Antibody Fv design against a biotin/lipoyl-binding carrier protein

The binder covered a patch of short strands and loops on a biotin/lipoyl-binding carrier protein from Micrococcaceae. A nonpolar run of leucine, valine, alanine and proline crossed the patch, with a lysine near one end and several acidic residues around it. All structures and binding outcomes here were computed, and none came from an assay.

Target sequence: MAETIAADMGANVWKILVAPGDKVEEDDVFMILEAMKMEIPVTAEDSGTVLSIDVAEGDVVAPGQALIQFESE

Starting Fv: VH: EVQLVESGGGLVQPGGSLRLSCAASGFTLSDYWMHWVRQAPGKGLEWVARIYAEYGMTRYADSVKGRFTISADTSKNTAYLQMNSLRAEDTAVYYCARELDISGVPSIFFDYWGQGTLVTVSS VL: DIQMTQSPSSLSASVGDRVTITCRASQDISKYYGNSLAWYQQKPGKAPKLLIYWASTLQSGVPSRFSGSGSGTDFTLTISSLQPEDFATYYCQQGLESPFTFGQGTKVEIK

The predicted pose of the binder on its target:
């Protein structure tokens, strides 16, 4: 099932830790966001495959903004 | 100057193990994705594994998943490839490579390579 | 997996010739944020050397006689005037998605 992983809050995209085609497991980190001087990991809730990445390192994202397209198992 | 130096290759029997090292100099290894890419004799290049050491992220090609483990020791600025359950088809020169760090979306290219270390899996 | 197919597998050419090598991806590798294709040169017993990334961007220190073009599934490496040091094997590589795959190589030999 394809789904969009979205930002929960406004943040800067600090480091992207996956590529399209990557197979991830529950709790694997997709990327690190930075907000309020804190690193905030964006993690997988389920195993699956990364389909595409909607942002670049250095982007500013808003709450609800798409980060990753993901196909959960 | 950026340098990558592989070591640890050699002759091993099927089912055996080897650990390869990739010593990096001229840059901080944990700031980059580091990769292993191999080349069987007379053949082309095959991506094997990648690690981003700062966050402990690893990924593997299907052909090696479950048998190989990529790791890093950031205090020694060195990446490793632990190879277990070796098979004849693992015979290759193993290169470590640094991912080109370019801003924008994650396209993966390799800007610096070591000279490689030969692994021969043979009875 | 994205398969990368190079053509020709080998060629013979003389110093000064214009050489063209093609690379075809089994699916569109330009579809997100640009051309996720690189070209590498490999001489016998040596590691590959990055020549071109983003299909057409020349890596620092690479002579301007090397150029790249193409998009989508079809890409070309051109050497405008072949020099003696250019006799090598050339590989294309897609950097869009895991596993990151290479073409089978094109060997350029002296005629």
């Amino acid at each position: 099932m394809a789904e969009t992983i979205a930002a929960d809050m406004g943040a800067n995209v600090w480091k992207i830790l996956v590529a399209p085609g990557d197979k991830v497991e529950e709790d694997d980190v997709f990327m690190i966001l930075e907000a309020m001087k804190m690193e905030i990991p964006v993690t997988a809730e389920d195993s699956g495959t990364v389909l595409s990445i909607d942002v670049a390192e250095g982007d500013v994202v808003a709450p609800g903004q798409a980060l990753i397209q993901f196909e959960s198992e | 100057e950026v340098q990558l130096v592989e070591s640890g290759g050699g002759l091993v029997q099927p089912g055996g193990s080897l650990r390869l090292s990739c010593a990096a100099s001229g840059f901080t290894l944990s700031d980059y994705w580091m990769h292993w890419v191999r080349q069987a004799p007379g053949k082309g290049l095959e991506w094997v594994a990648r690690i981003y050491a700062e966050y402990g992220m690893t990924r593997y090609a299907d052909s090696v998943k479950g048998r190989f483990t990529i790791s890093a020791d950031t205090s020694k600025n060195t990446a490793y490839l632990q190879m277990n359950s070796l098979r004849a088809e693992d015979t290759a020169v193993y290169y470590c490579a640094r991912e080109l760090d370019i801003s924008g979306v994650p396209s993966i290219f390799f800007d610096y390579w070591g000279q490689g270390t030969l692994v021969t899996v043979s009875s | 997996d994205i398969q990368m197919t190079q053509s020709p597998s080998s060629l013979s050419a003389s110093v000064g010739d214009r050489v063209t090598i093609t690379c075809r991806a089994s699916q569109d590798i330009s579809k997100y944020y640009g051309n996720s294709l690189a070209w590498y040169q490999q001489k016998p017993g040596k590691a590959p050397k990055l020549l071109i990334y983003w299909a057409s961007t020349l890596q620092s220190g690479v002579p301007s006689r090397f150029s790249g073009s193409g998009s989508g599934t079809d890409f070309t490496l051109t050497i405008s005037s072949l020099q003696p040091e250019d006799f090598a094997t050339y590989y294309c590589q897609q950097g869009l998605e895991s596993p990151f795959t290479f073409g089978q190589g094109t060997k350029v030999e002296i005629k």

Binder residues carry H: or L: for the heavy or light chain, target residues have no prefix, and numbering is sequential along each chain. In the starting model, H:W33, H:Y52, H:Y55 and H:M57 gathered around L17. H:R50 and H:R59 formed salt bridges with D22, the latter also with D28, and CDR-L3 lay along A19 to G21. Each variant was built on the incumbent, the best design up to that point.

In this model, H:G104F+H:P106R appeared to leave the binder far worse at binding the target. In CDR-H3, the glycine had grazed A56 and E57, and the proline had rested on I53. The variant had no reliable pose, so its contacts could not explain the loss.

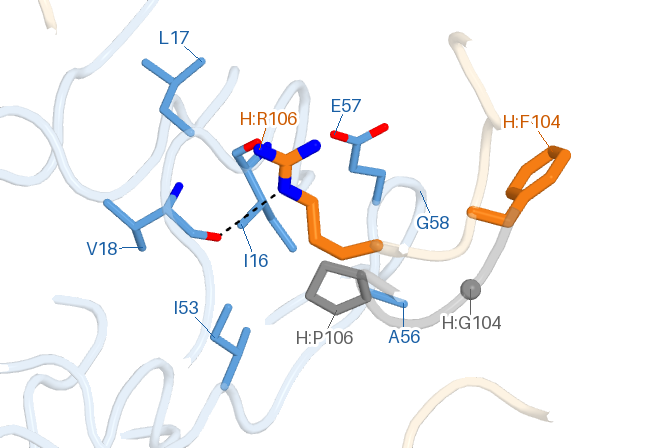
H:G104F+H:P106R near L17, I53 and E57, with old side chains gray, new ones orange and target residues blue. In every panel, a dashed line is a polar contact in that particular model; some don't hold up in repeat predictions, and the text doesn't count them.

The predicted effect of L:Y32Q+L:E97Y on binding was strongly favorable, and this variant became the incumbent. In CDR-L1, glutamine only brushed S52, where tyrosine had packed, and H:P106 left I53. In CDR-L3, the new tyrosine kept the glutamate's contact with P20. An aromatic ring plausibly suited proline better while removing a negative charge near an acidic surface, but neither mutation was tested alone.

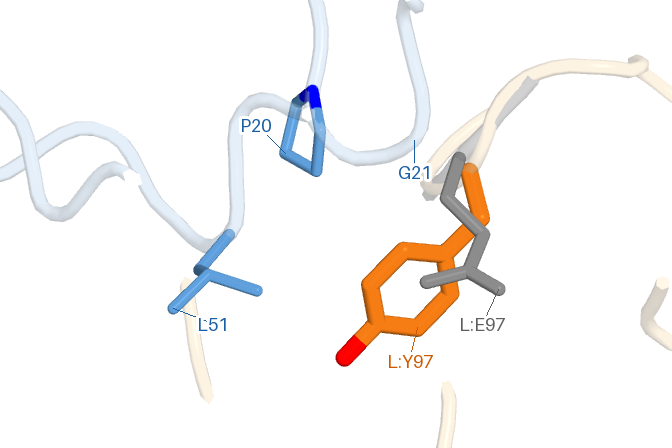
L:E97Y beside P20, G21 and L51.

The H:R59E+L:S98G variant fell far short of the incumbent in predicted binding. The CDR-H2 arginine had paired with D22 and D28, while the CDR-L3 serine had hydrogen-bonded to D22 and, backbone to backbone, to P20. No dependable pose emerged. Glutamate may have repelled the aspartates, and glycine may have loosened its loop.

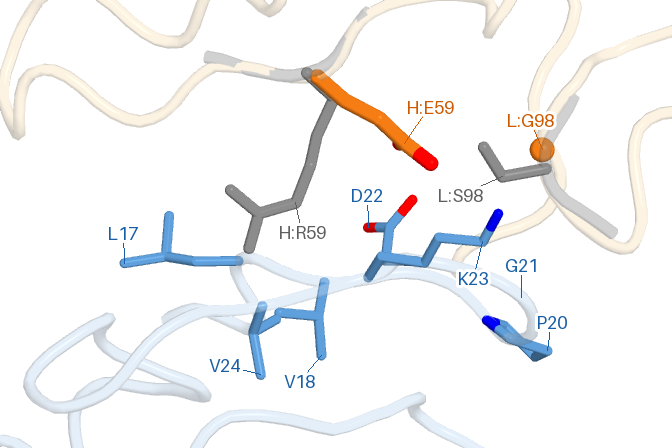
H:R59E+L:S98G laid onto the earlier pose, near P20, G21 and D22.

With H:G104E+L:Y97L in place, modelled binding was much weaker than the incumbent's. Leucine still lay against P20 and also reached G21. However, the backbone hydrogen bond that H:G104 made with E57 in the incumbent disappeared, and glutamate merely skimmed A56. That bond may have depended on glycine's conformational freedom.

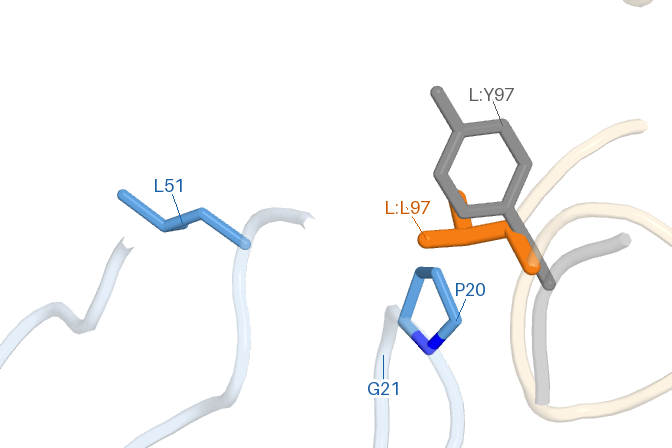
L:Y97L beside P20, G21 and L51.

The binding prediction for L:Y33Q+L:Y97K was a large loss. L:Y33 in CDR-L1 had covered P20 and hydrogen-bonded to the I53 backbone, whereas glutamine made no lasting contact. Lysine stayed against P20, and H:Y55 slipped off K15. Removing the aromatic rings around the proline was a plausible cause.

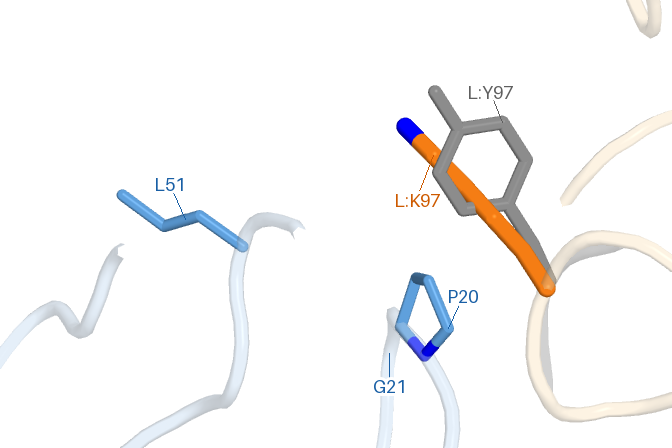
L:Y97K beside P20, G21 and L51.

Relative to the incumbent, H:P106R+H:I108H raised predicted affinity, and both mutations were carried forward. Neither CDR-H3 position had been in steady contact. In a shifted pose, arginine lay along L17, V18 and A19 and hydrogen-bonded to the I16 backbone, while histidine bonded to D22. H:W33 traded packing against L17 for a bond to its backbone, and H:D31 gained a backbone bond to K15. These gains apparently outweighed the lost H:R50 salt bridge and the arginine's proximity to positive K15. The earlier loss with H:P106R may therefore have reflected its partner mutation or the different light chain.

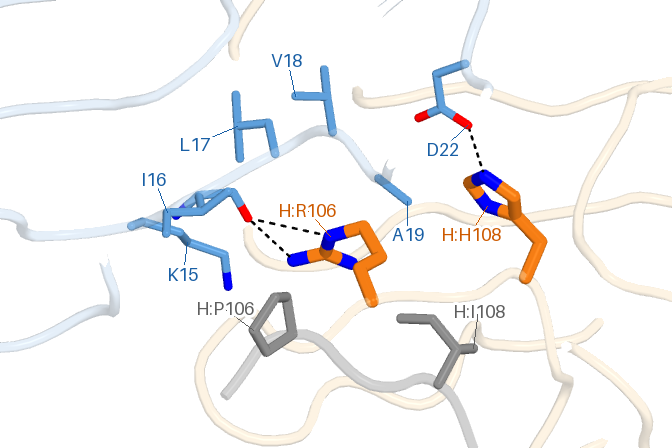
H:P106R+H:I108H with K15 through A19 and D22.

In the model, H:H108R+L:K31G appeared to make the Fv a worse binder. Arginine turned the hydrogen bond with D22 into a salt bridge, and glycine gave up a faint CDR-L1 contact with P20. H:R106 gained a bridge to E57, but H:D31 and H:D101 both lost their bonds to K15, and H:Y55 left V29. The new ion pairs seemingly did not compensate.

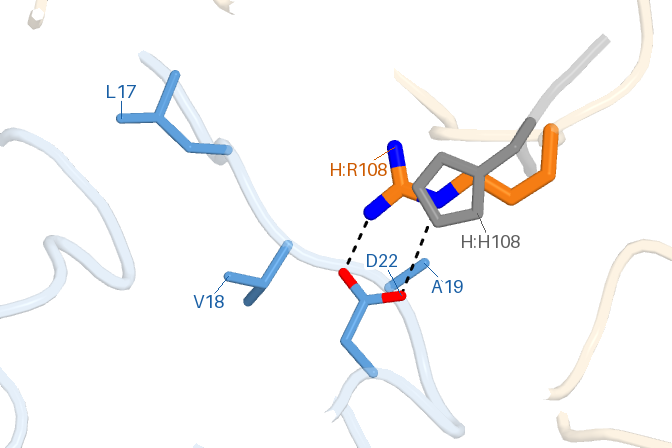
H:H108R near L17, V18, A19 and D22.

The computed effect of H:Y52Q+H:R106E on binding was strongly unfavorable. The CDR-H2 tyrosine had leaned on K15 and L17, and the arginine had followed I16 to A19. The variant could not be placed with confidence. Glutamine offered less nonpolar surface, and glutamate could not donate a hydrogen bond to a backbone carbonyl, so either could have contributed.

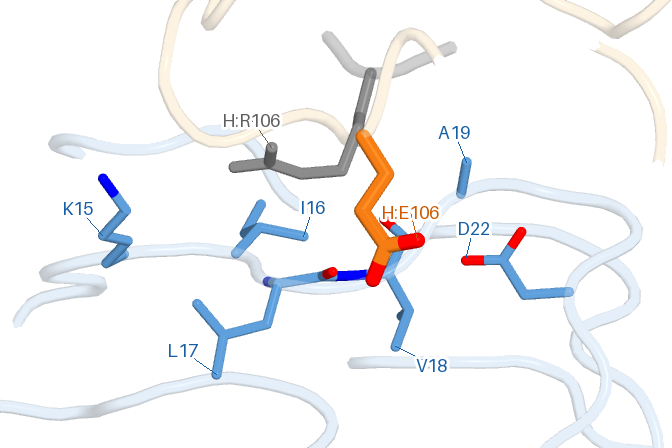
H:R106E laid onto the earlier pose, with K15 through A19 and D22.

The L:K31D+L:Q32Y variant was predicted to underperform the incumbent by a wide margin. In the incumbent's pose, L:Q32 nestled against P20, S52 and I53 and hydrogen-bonded to the I53 backbone. The restored tyrosine held none of these contacts, perhaps because its ring did not fit. Aspartate, like the lysine before it, hardly reached P20, but it made the loop more negative near an acidic target.

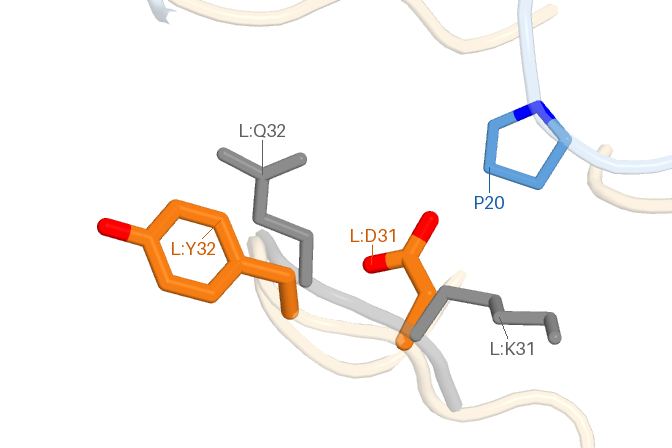
L:K31D+L:Q32Y near P20, with the old binder laid onto the new pose.

With H:Y52F+H:E54D in place, predicted binding was weaker than the incumbent's. Phenylalanine preserved the packing against K15 and L17, and the shorter CDR-H2 acid no longer sat close to E39. Neither local change explained the decline. Elsewhere, H:M57 left L17 and the K15 salt bridge passed from H:D101 to H:D31, which may have mattered.

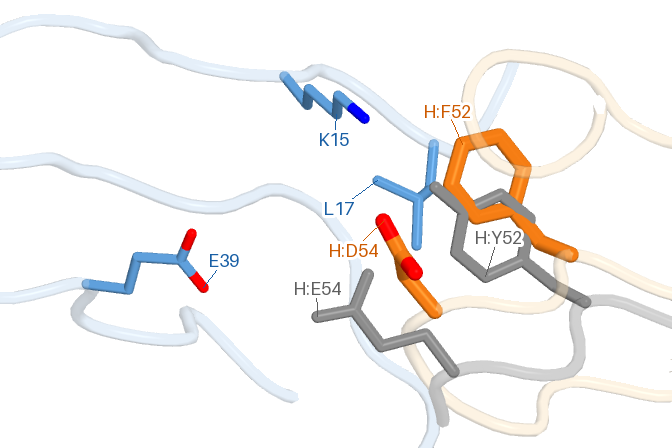
H:Y52F+H:E54D with K15, L17 and E39.

The binding prediction for H:W33F+L:Q32S was a steep loss, with no trustworthy pose. The CDR-H1 tryptophan had hydrogen-bonded to the L17 backbone, and phenylalanine lacked its ring NH. Serine was probably too short to reproduce glutamine's reach to P20, S52 and I53.

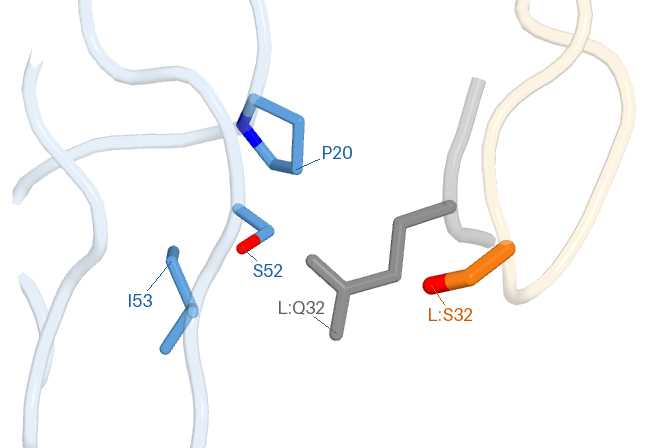
L:Q32S with P20, S52 and I53.

Against the incumbent, H:D101T+L:L96F sharply lowered computed affinity. The CDR-H3 aspartate had formed a salt bridge with K15, despite lying near E57, and threonine made no stable contact. Phenylalanine remained marginal at P20 and G21, as leucine had been. H:E54 picked up K15, but the backbone bonds of H:D31 and H:G104 were lost, suggesting that the aspartate had helped position the heavy-chain loops.

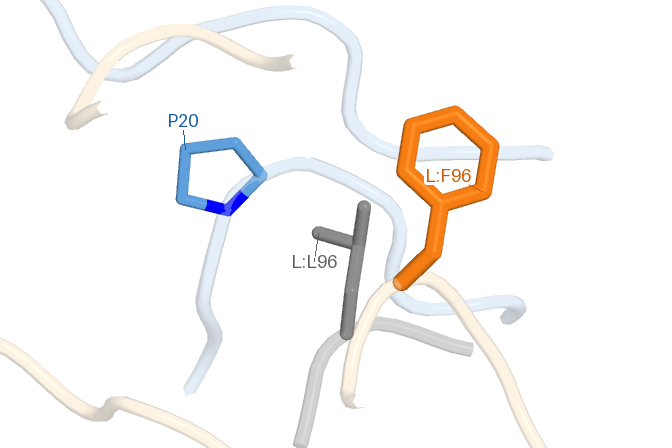
L:L96F beside P20.

In this model, H:Y52S+H:S103R appeared to leave the binder much poorer at binding. Serine scarcely reached L17, where tyrosine had covered both it and K15, and the CDR-H3 arginine stayed peripheral to E57. The pose shifted, and H:D31 and H:W33 lost their hydrogen bonds. The missing aromatic ring was the likelier cause.

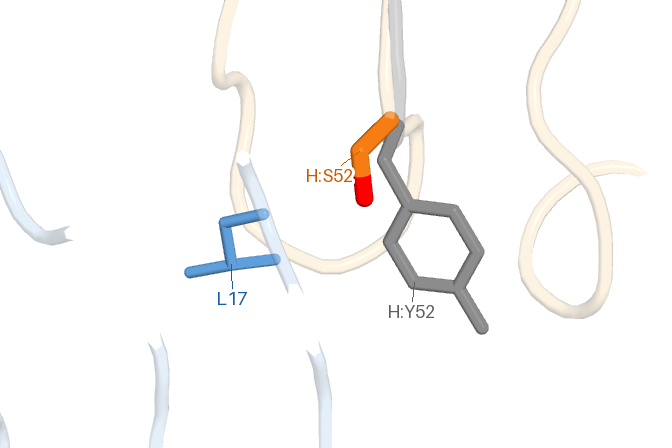
H:Y52S near L17, with the old binder laid onto the new pose.

The modelled effect of H:D31S+L:Q32R on binding was heavily unfavorable. Serine in CDR-H1 retained the backbone bond to K15. Arginine still bonded to the I53 backbone but lost glutamine's packing against P20, S52 and I53. Close fit may thus have mattered beyond the hydrogen bond, although removing an acid near K15 could also have hurt.

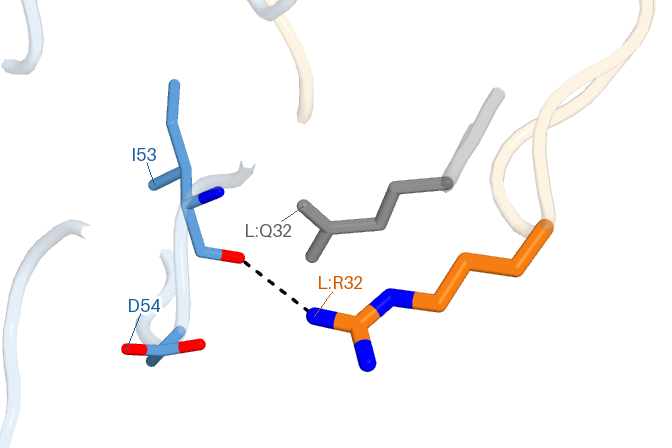
L:Q32R near I53 and D54, with the old binder laid onto the new pose.

The H:S103H+H:G104S variant trailed far behind the incumbent in predicted binding. Histidine only grazed E57, like the serine it replaced. With H:G104 replaced, the backbone bond to E57 vanished, and L:Q32 also left S52. Even a small side chain seemed poorly tolerated at this point in CDR-H3.

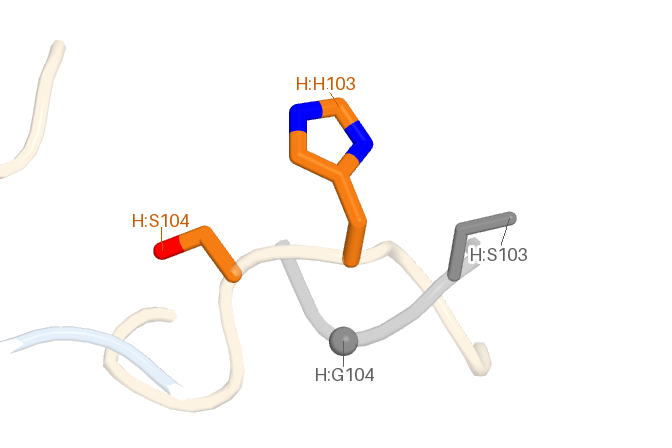
H:S103H+H:G104S with the old binder laid onto the new pose and no target residue near enough to draw.

With the incumbent as baseline, H:G104M+L:L96H greatly lowered predicted affinity. Methionine rested on A56 but gave up the backbone bond to E57, while histidine stayed at the fringe of P20 and G21. L:Q32 also lost its packing against P20 and I53. The added nonpolar contact apparently could not replace what was lost.

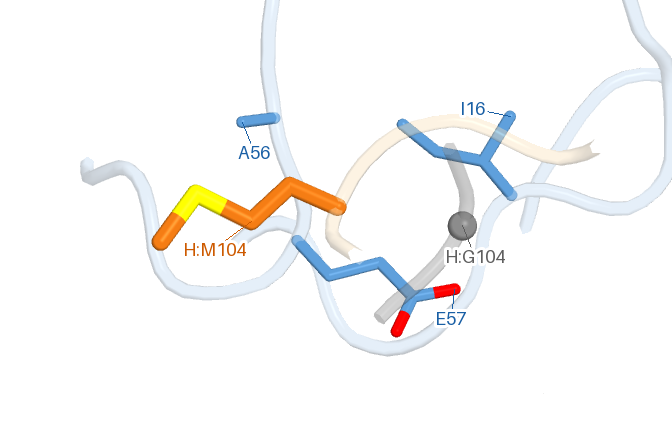
H:G104M with I16, A56 and E57.

The best design overall carried L:Y32Q+L:E97Y+H:P106R+H:I108H. It was predicted to bind far better than the starting Fv, and its interface was modelled with confidence.

Final Fv: VH: EVQLVESGGGLVQPGGSLRLSCAASGFTLSDYWMHWVRQAPGKGLEWVARIYAEYGMTRYADSVKGRFTISADTSKNTAYLQMNSLRAEDTAVYYCARELDISGVRSHFFDYWGQGTLVTVSS VL: DIQMTQSPSSLSASVGDRVTITCRASQDISKQYGNSLAWYQQKPGKAPKLLIYWASTLQSGVPSRFSGSGSGTDFTLTISSLQPEDFATYYCQQGLYSPFTFGQGTKVEIK

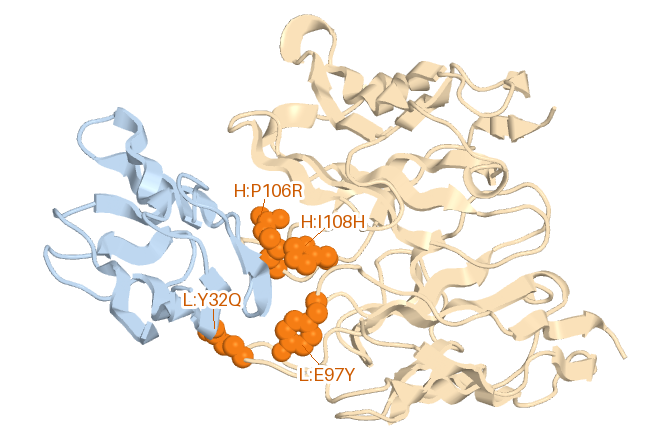
The final complex, with the target pale blue, the binder pale orange and side chains that differ from the start as orange spheres.

The predictions favored a binder that covered the nonpolar stretch from L17 to P20 while hydrogen-bonding to exposed target backbone. Because mutations always came in pairs, each positional preference remained an inference. Around L17, the favored set was H:W33 with its ring donor, an aromatic residue at H:52, and a long arginine at H:106, supported by the untested H:Y55 and H:M57. Around P20 and G21, it was tyrosine at L:33 and L:97, with glutamine at L:32 fitting against S52 and I53. At the charged rim, it was H:R59 facing E25 and D28, H:D101 facing K15, histidine at H:108 for D22, and glycine at H:104 for the backbone bond to E57.

The predictions disfavored variants that put a side chain at H:104, an acid at H:59 or H:106, or a smaller polar residue at H:52, as well as those that replaced L:Q32. Extra salt bridges did not rescue variants that gave up backbone hydrogen bonds or close packing.